The target is an HTH LytTR-type domain-containing protein from Eubacteriales, and the sequence shown may be just one domain of it. Domains of this family are best known for binding DNA in bacterial gene regulators.

Target sequence: MKIEFDINEKYQEDKIIICTNKITDELQEFVNKLNNEKNNKIYGYKNDKIFILEENKIETIYSENKKVFIRYENGNIYETKKRIYELENNLPNKFVRISNSEIVNFDKVQNLDFKIVGTIILNFYTDRYTYVSRRYVKKIREYLEI

Starting design, an 87-residue minibinder: QITFEAPPGGARSEEQLRNLMIFIKKQAREEIADLRRELRRAERSGSGPASRRRIRRLLREMIEVRRQERQELRQVRALLKEFERQQ

Predicted structure:
């Protein structure tokens, strides 16, 4: 595949044009990779099935009994094969580690409650909530610039 | 269980405060367990000055974890008593 740039101020938006005489499976896979880079997908396992999960719909990711789970906004829980540290390193900055065992998508956090010394309560839009562990409270304050 | 369900309406409740106490105790227990594992590794790796400094640091950290746990539990218990008084 040959890649060329056509740079001009006249363009109002970026676009990719693929010139081909036939859409092959290889070309379709390449296009799918391009689309997936803008909206990363994670594979979730539940009931012997594999689900393709959208990052922006994940509420939390947590480890329990040496397994890693994803809680989706609809309340469903899926297992992932990835470790917490891999997910922390590869997910967008809105995913913040709040304990040794939990990552939260801050786009899903409705409010933070600071009334109890040494912890922060994170309330989600779904009426669920969790707590920031003591060792991570300073990191969370820095993330929020408070 | 790391994530909890709030009562309808999202208002803080007796259940939420009780769940917080459970979380505080669990967190302290896990931190102590991690520190105990580090302590055992430090004891096995030698008996020199560096090892002794590391051991002393770990012991101080365990004391601090327990102190913070007690402080947090006292505050939650105070909130629970206030909640019950208003019932």
């Amino acid at each position: 595949m040959k890649i060329e740039f056509d740079i001009n101020e006249k363009y109002q938006e970026d676009k990719i044009i693929i010139c081909t005489n036939k859409i092959t499976d290889e070309l379709q896979e390449f296009v799918n990779k391009l689309n997936n880079e803008k909206n990363n997908k994670i594979y979730g396992y539940k009931n012997d099935k594999i689900f393709i999960l959208e990052e922006n719909k994940i509420e939390t990711i947590y480890s329990e009994n040496k397994k890693v789970f994803i809680r989706y906004e609809n309340g469903n829980i899926y297992e992932t094969k990835k470790r917490i540290y891999e997910l922390e390193n590869n997910l967008p900055n809105k995913f913040v580690r709040i304990s040794n065992s939990e990552i939260v998508n801050f786009d899903k956090v409705q409010n933070l409650d600071f009334k109890i010394v040494g912890t922060i309560i994170l309330n989600f839009y779904t009426d669920r909530y969790t707590y920031v562990s003591r060792r991570y409270v300073k990191k969370i304050r820095e993330y929020l610039e408070i | 269980q790391i994530t909890f369900e709030a009562p309808p309406g999202g208002a803080r409740s007796e259940e939420q405060l009780r769940n917080l106490m459970i979380f505080i105790k669990k967190q302290a227990r896990e931190e102590i367990a991690d520190l105990r594992r580090e302590l055992r590794r430090a004891e096995r790796s030698g008996s020199g000055p560096a090892s002794r400094r590391r051991i002393r640091r770990l012991l101080r950290e365990m004391i601090e974890v327990r102190r913070q746990e007690r402080q947090e539990l006292r505050q939650v218990r105070a909130l629970l008593k206030e909640f019950e008084r208003q019932q």

The site on the target is mixed. Its centre is the strand D127 to Y131, with apolar I116 and I121 close by. Around it lie acidic E64 and E102, basic K115, R128, R134 and R135, and small polar residues such as S63, S99, S101 and S133. The binder meets this surface with three parts: an N-terminal loop, helix 1 and helix 2. In the starting design, the loop lies along the strand, with F4 and A6 pairing backbone to backbone with Y129 and D127. L17, L20 and F23 of helix 1 cover I116 and Y131, and E31 and E72 form salt bridges with R134.

All structures and outcomes here are computed, not measured, and whether any of these designs really binds is unknown. Each trial applies its mutations to the running best, and replaces it only by ranking better. Try to guess each outcome before reading on.

The first trial combines L17F/L20F/E31L/Q71L. On the binder, L17 packs against target I116, and L20 against I116 and Y131. E31 pairs with R134 and lies over R135, while Q71 has no steady contact. The variant ranks worse, so the starting design remains the running best. The model finds no placement it trusts, which leaves no new contacts to read. F is bulkier than L, so crowding near I116 is possible, but four mutations came together.

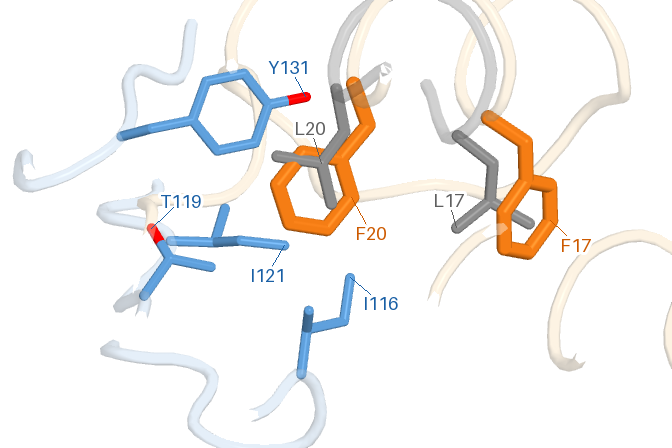
L17F and L20F laid onto the earlier design's pose, near target I116, T119, I121 and Y131, with the old side chains gray, the new ones orange and the target's residues blue. Only one of the repeated predictions is pictured each time, with dashes for its possible hydrogen bonds; a bond that most other predictions lack is treated as absent in the text.

The second trial is N19I/L20W, two neighbours on helix 1. Binder N19 hydrogen-bonds to target Y129, and L20 packs on I116 and Y131 while its backbone hydrogen-bonds to Y131. This pair also ranks worse and is dropped. Again the predicted placement is uncertain. One plausible cost is at position 19, where I has no side-chain group to replace N's hydrogen bond.

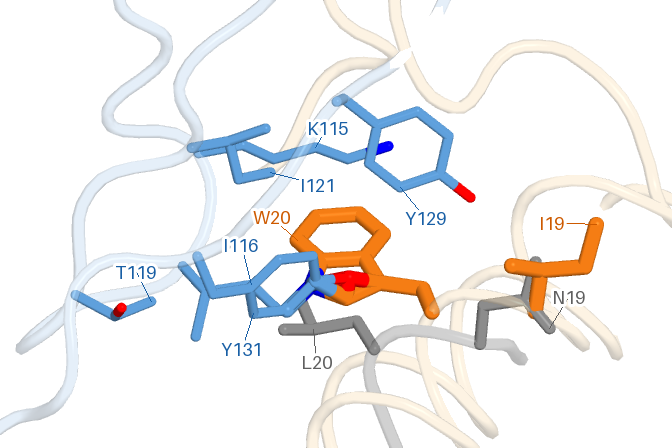
N19I and L20W, with target K115, I116, T119, I121, Y129 and Y131.

Next comes Q16L/E31L/E72W/Q75E. Q16 packs on Y129, and its backbone hydrogen-bonds to Y131. E31 and E72 both pair with R134, and Q75 only grazes V117. With these mutations the design ranks far better and becomes the running best. L16 now covers K115, I121 and Y129 and keeps its backbone bond. L31 rests on N100, W72 lies over S133 and R134, and E75 forms a salt bridge with R134. Elsewhere, K26 gains a salt bridge with E64, while Q68 loses its contacts with R134. A fair inference is better matching, apolar L16 to the I121 and Y129 patch and acidic E75 to basic R134, but the trial doesn't divide the credit.

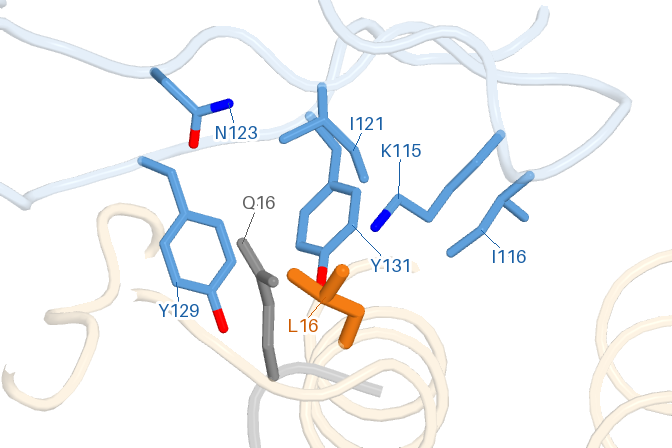
Q16L, with target K115, I116, I121, N123, Y129 and Y131.

The following trial takes I2V/E5Y in the loop. I2 packs on E102 and its backbone hydrogen-bonds to T130; E5 packs on R128. The result ranks far worse, and the running best stands. The model loses confidence in how the binder sits. V is only a little smaller than I, and the contacts do not explain so large a drop.

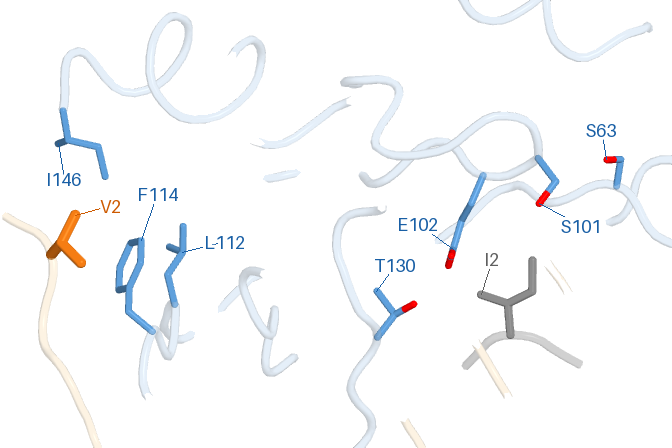
I2V laid onto the earlier design's pose, with target S63, S101, E102, L112, F114, T130 and I146.

Now S13Y/L79F, one mutation at the start of helix 1 and one on helix 2. S13 hardly meets K115, and L79 hardly meets I116. The ranking comes out about level, so the running best is kept. Y13 does gain contacts, packing on K115 and I116 and hydrogen-bonding to the backbone of K115, and F79 packs on V117. Meanwhile A6 and A11 stop packing on Y129, and L16 trades K115 for I116. The new contacts may simply be offset by those lost.

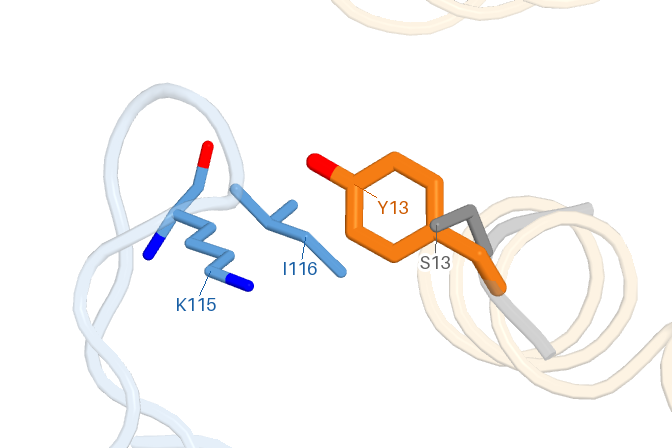
S13Y, with target K115 and I116.

Q1G/V65T is next. Q1 hydrogen-bonds to R71 through its side chain and to E64 through its backbone, and V65 on helix 2 has only slight contact with R135. This variant ranks better and is carried forward. G1 has no side chain to offer, yet its backbone now hydrogen-bonds with S63 and S101. T65 hydrogen-bonds to R135, which suits a polar side chain beside a basic one better than V did. Which mutation matters more is not shown.

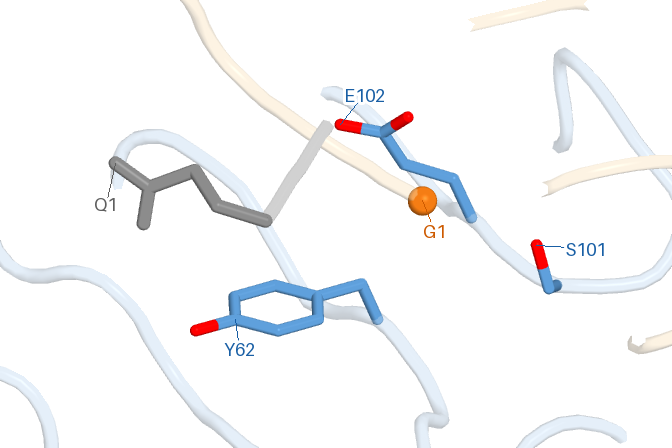
Q1G, with the old binder laid onto the new pose, near target Y62, S101 and E102.

The trial after that is E5K/F23I. E5 lies loosely near D127, R128 and Y129, while F23 packs on Y131 and S133. Its ranking is far worse, so both mutations are dropped. K5 remains a loose neighbour of the same residues, and I23 keeps Y131 but loses S133. L20's backbone bond to Y131 and the K26 salt bridge with E64 also go. K places positive charge near R128, a possible cost, though D127 is nearby too.

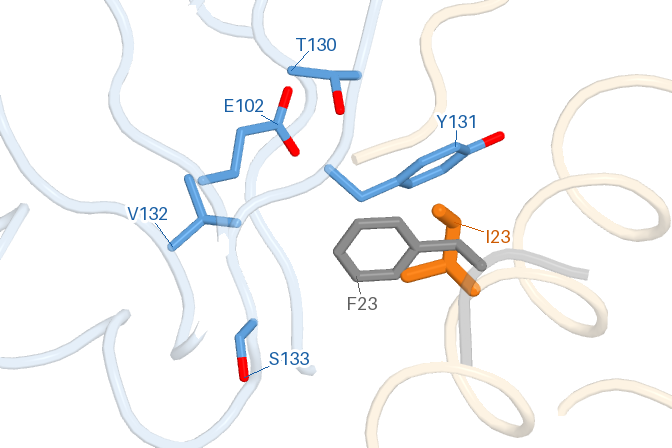
F23I, with target E102, T130, Y131, V132 and S133.

T3E/S13W/L16V/F23L changes the loop and helix 1 together. T3 packs on R128, S13 grazes K115, L16 covers K115, I121 and Y129, and F23 packs on Y131 and S133. Compared with the running best, this ranks far worse and is set aside. No trustworthy placement emerges. V is smaller than L and may fill the patch at position 16 less well, but with four mutations the cause stays open.

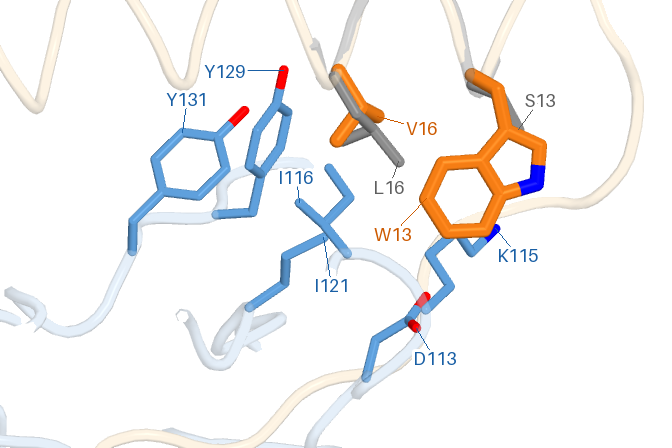
S13W and L16V laid onto the earlier design's pose, with target D113, K115, I116, I121, Y129 and Y131.

In S13Q/L20E/E30D/E61L, L20 has the most contact, packing on I116, T119 and Y131 with its backbone bonded to Y131. S13, E30 and E61 touch the target only lightly. The variant ranks far worse, and the running best does not change. The predicted pose is unreliable. The likeliest culprit is E20, which would put a negative charge among largely apolar contacts, although no trial tests it alone.

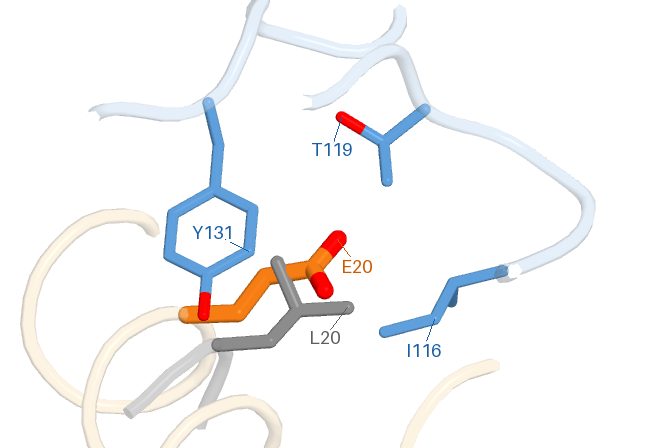
L20E laid onto the earlier design's pose, with target I116, T119 and Y131.

Then comes E5P/F23Y. E5 still sits loosely by D127, R128 and Y129, and F23 packs on Y131 and S133. This one ranks better and becomes the running best. P5 touches the same three residues just as lightly. Y23 still packs on Y131 and adds side-chain hydrogen bonds to the backbones of Y131 and S133. T3 gains hydrogen bonds to R128, while E30 comes close to E64, an unfavorable pairing of like charges. Y keeps F's aromatic ring and adds a polar hydroxyl, which may help, but P5 could equally be responsible.

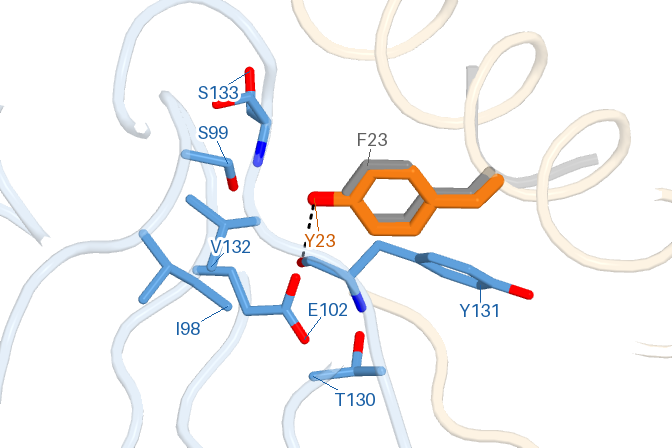
F23Y, with target I98, S99, E102, T130, Y131, V132 and S133.

Y23F/E30D now reverses one of those mutations and shortens an acidic side chain. Y23 has the contacts just described, and E30 packs on E64 despite the like charge. The outcome is about even, so the running best stays. F23 packs on Y131 and S133 without the hydrogen bonds, D30 has no steady contact, and E61 loses a salt bridge with R135. The hydroxyl of Y23 may therefore matter little, or its loss may be masked by relief near E64.

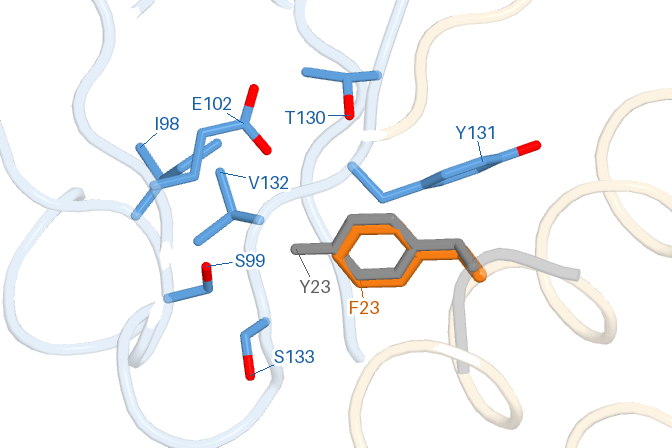
Y23F, with target I98, S99, E102, T130, Y131, V132 and S133.

A6G/N19L follows. A6 pairs backbone to backbone with D127 and packs on Y129; N19 hydrogen-bonds to Y129 and packs on Y131. Together the mutations rank far worse and are not kept. The model cannot place the binder with confidence. As with I earlier, L at position 19 cannot replace N's side-chain hydrogen bond, a plausible part of the loss.

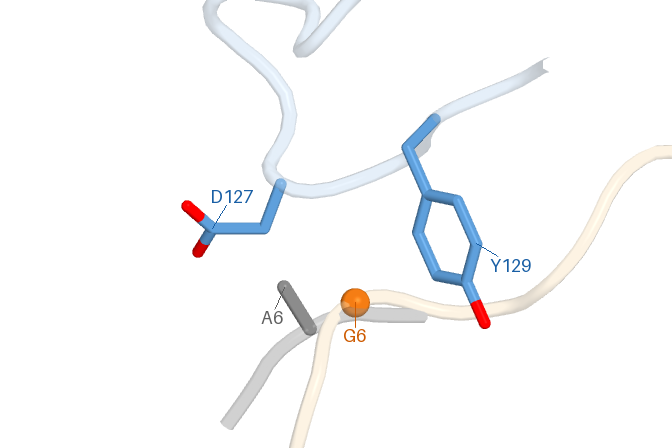
A6G, with target D127 and Y129.

T3R/L16F comes next. T3 hydrogen-bonds to R128 and packs on it, and L16 covers K115, I116, I121 and Y129. The design ranks far worse, leaving the running best in place. Its placement is no longer clear. R3 would bring positive charge up to R128, so repulsion is a reasonable guess, with F16 an equally live suspect.

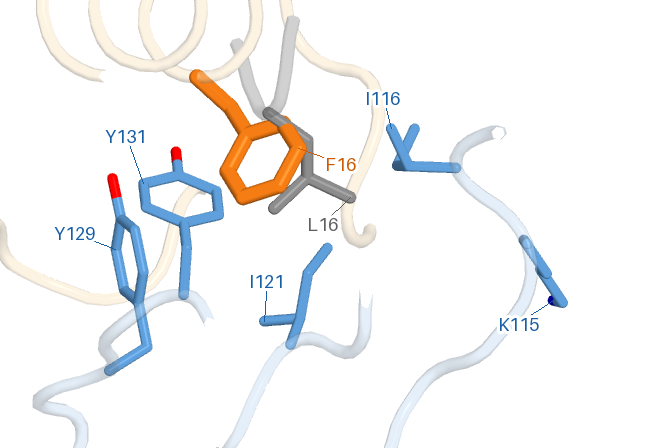
L16F, with target K115, I116, I121, Y129 and Y131.

W72F/E75A tests helix 2. W72 packs on S133 and R134, and E75 holds its salt bridge with R134. The pair ranks worse and is discarded. F72 still finds R134, now with G118 instead of S133, but A75 has no steady contact. The lost charge pairing with R134 probably contributes, as may the smaller ring.

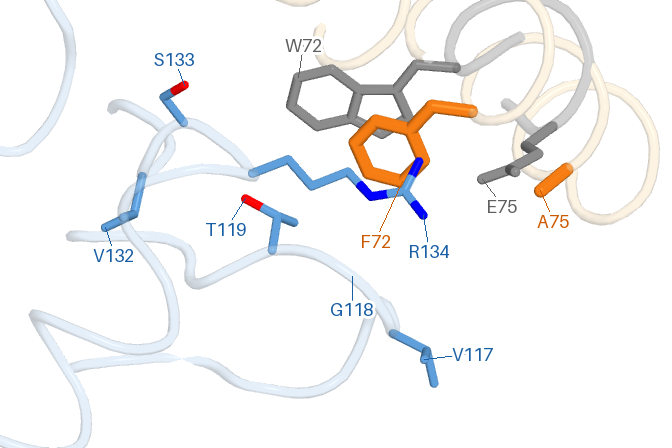
W72F and E75A, with target V117, G118, T119, V132, S133 and R134.

I2V/E15I/E30D/L79R is spread widely. I2's backbone hydrogen-bonds to T130, E30 lies against E64, E15 brushes Y129 and Y131, and L79 brushes I116. It ranks far worse, so nothing is carried forward. The pose is again in doubt. E30D ranked about even alongside Y23F, so it is a weak suspect; the contacts do not single out another.

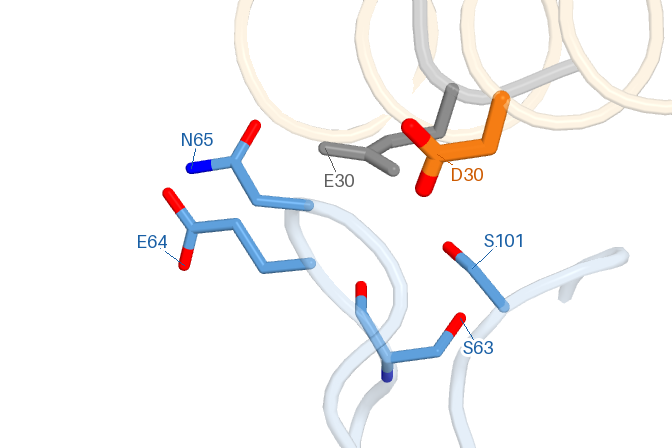
E30D laid onto the earlier design's pose, with target S63, E64, N65 and S101.

With E30S/L31K, the mutations are adjacent on helix 1. E30 sits close to like-charged E64, and L31 packs on N100. Removing a charge near E64 might sound helpful, yet the variant ranks far worse and is rejected. The binder has no dependable predicted position, and the earlier contacts do not explain why.

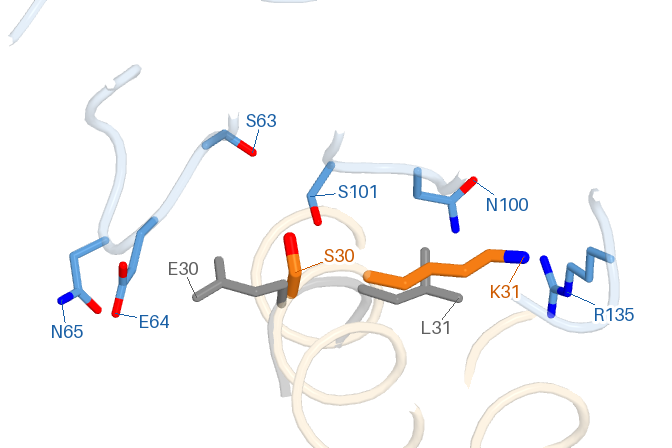
E30S and L31K laid onto the earlier design's pose, with target S63, E64, N65, N100, S101 and R135.

P5R/K26G/Q27A/L31I mixes loop and helix. P5 lightly touches D127, R128 and Y129, K26 pairs with E64, Q27 hydrogen-bonds to S99, and L31 packs on N100. The ranking falls far below the running best, which is retained. No confident placement results. G26 and A27 cannot make the side-chain bonds of K and Q, a likely cost, but R5 and I31 are not cleared.

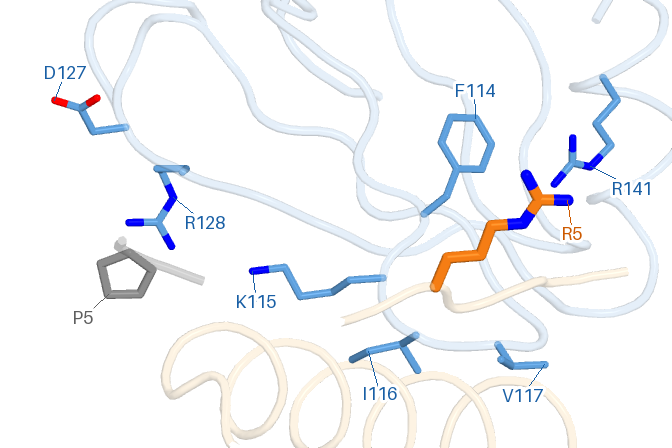
P5R laid onto the earlier design's pose, with target F114, K115, I116, V117, D127, R128 and R141.

F4I/L16W alters two central contacts. F4 pairs with Y129 through its backbone and packs on Y129 and Y131, while L16 covers K115, I116, I121 and Y129. This ranks far worse, and the running best holds. The predicted pose is not credible. W is much larger than L and may be too big for this spot, though I4 also gives up an aromatic ring.

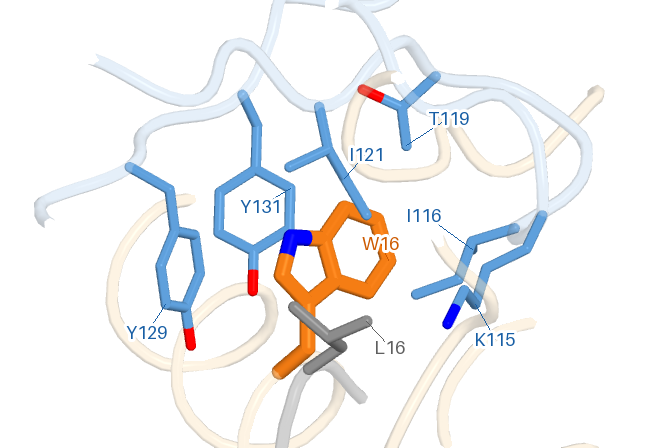
L16W laid onto the earlier design's pose, with target K115, I116, T119, I121, Y129 and Y131.

W72N/E75Q returns to helix 2, where W72 packs on S133 and R134 and E75 pairs with R134. The variant ranks far worse, so the running best is unchanged. The model gives no firm pose. Q75 is polar but uncharged, so it cannot form the salt bridge, and N72 is far smaller than W; either could matter.

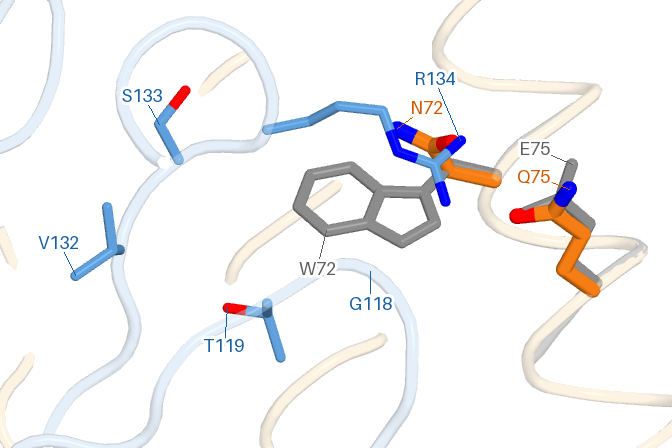
W72N and E75Q laid onto the earlier design's pose, with target G118, T119, V132, S133 and R134.

The overall best is therefore the design from the E5P/F23Y trial, which also carries Q1G, V65T, Q16L, E31L, E72W and Q75E. It ranks far better than the starting design.

Final design: GITFPAPPGGARSEELLRNLMIYIKKQARELIADLRRELRRAERSGSGPASRRRIRRLLREMIETRRQERQWLREVRALLKEFERQQ

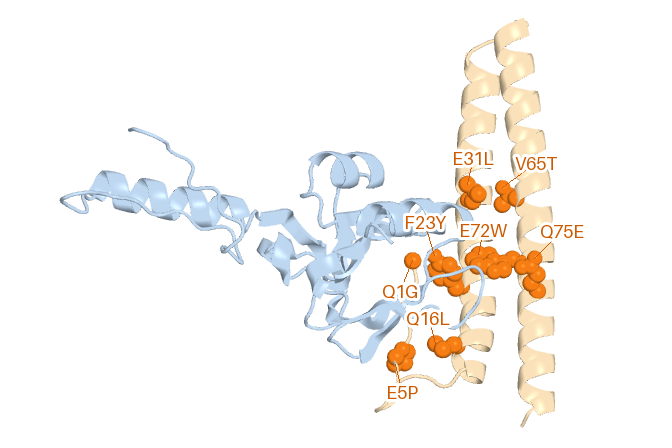
The whole final complex, with the target pale blue, the binder pale orange and the side chains that differ from the start shown as orange spheres.

What does this target want from a binder? The predictions favor a loop that pairs with the strand D127 to Y131 through its backbone, with F4 over Y129 and Y131. They favor keeping I2, T3 and A6, whose replacements all rank far worse, though never alone. At position 5, P is in the best design, while Y, K and R each appear in designs that rank far worse.

On helix 1, the predictions favor medium-sized apolar side chains facing I116, I121 and Y129. L16 sits in the best design, while V, F and W at that position all accompany large drops. L20 likewise outlasts F, W and E. N19 is worth keeping for its hydrogen bond to Y129. Position 23 favors an aromatic residue: Y and F look nearly interchangeable, while I and L appear only in designs that rank far worse. K26 suits acidic E64, and Q27 suits S99.

On helix 2, an acidic residue at 75 is favored opposite R134, since A and Q there both come with worse rankings. W72 is favored beside it, although it was only ever changed together with E75.

What to avoid, as far as the predictions go, is charge in the apolar patch, extra positive charge near R128, and oversized rings at positions 16 and 20. Most mutations were tried in combination, so these remain patterns to test one at a time, not settled rules.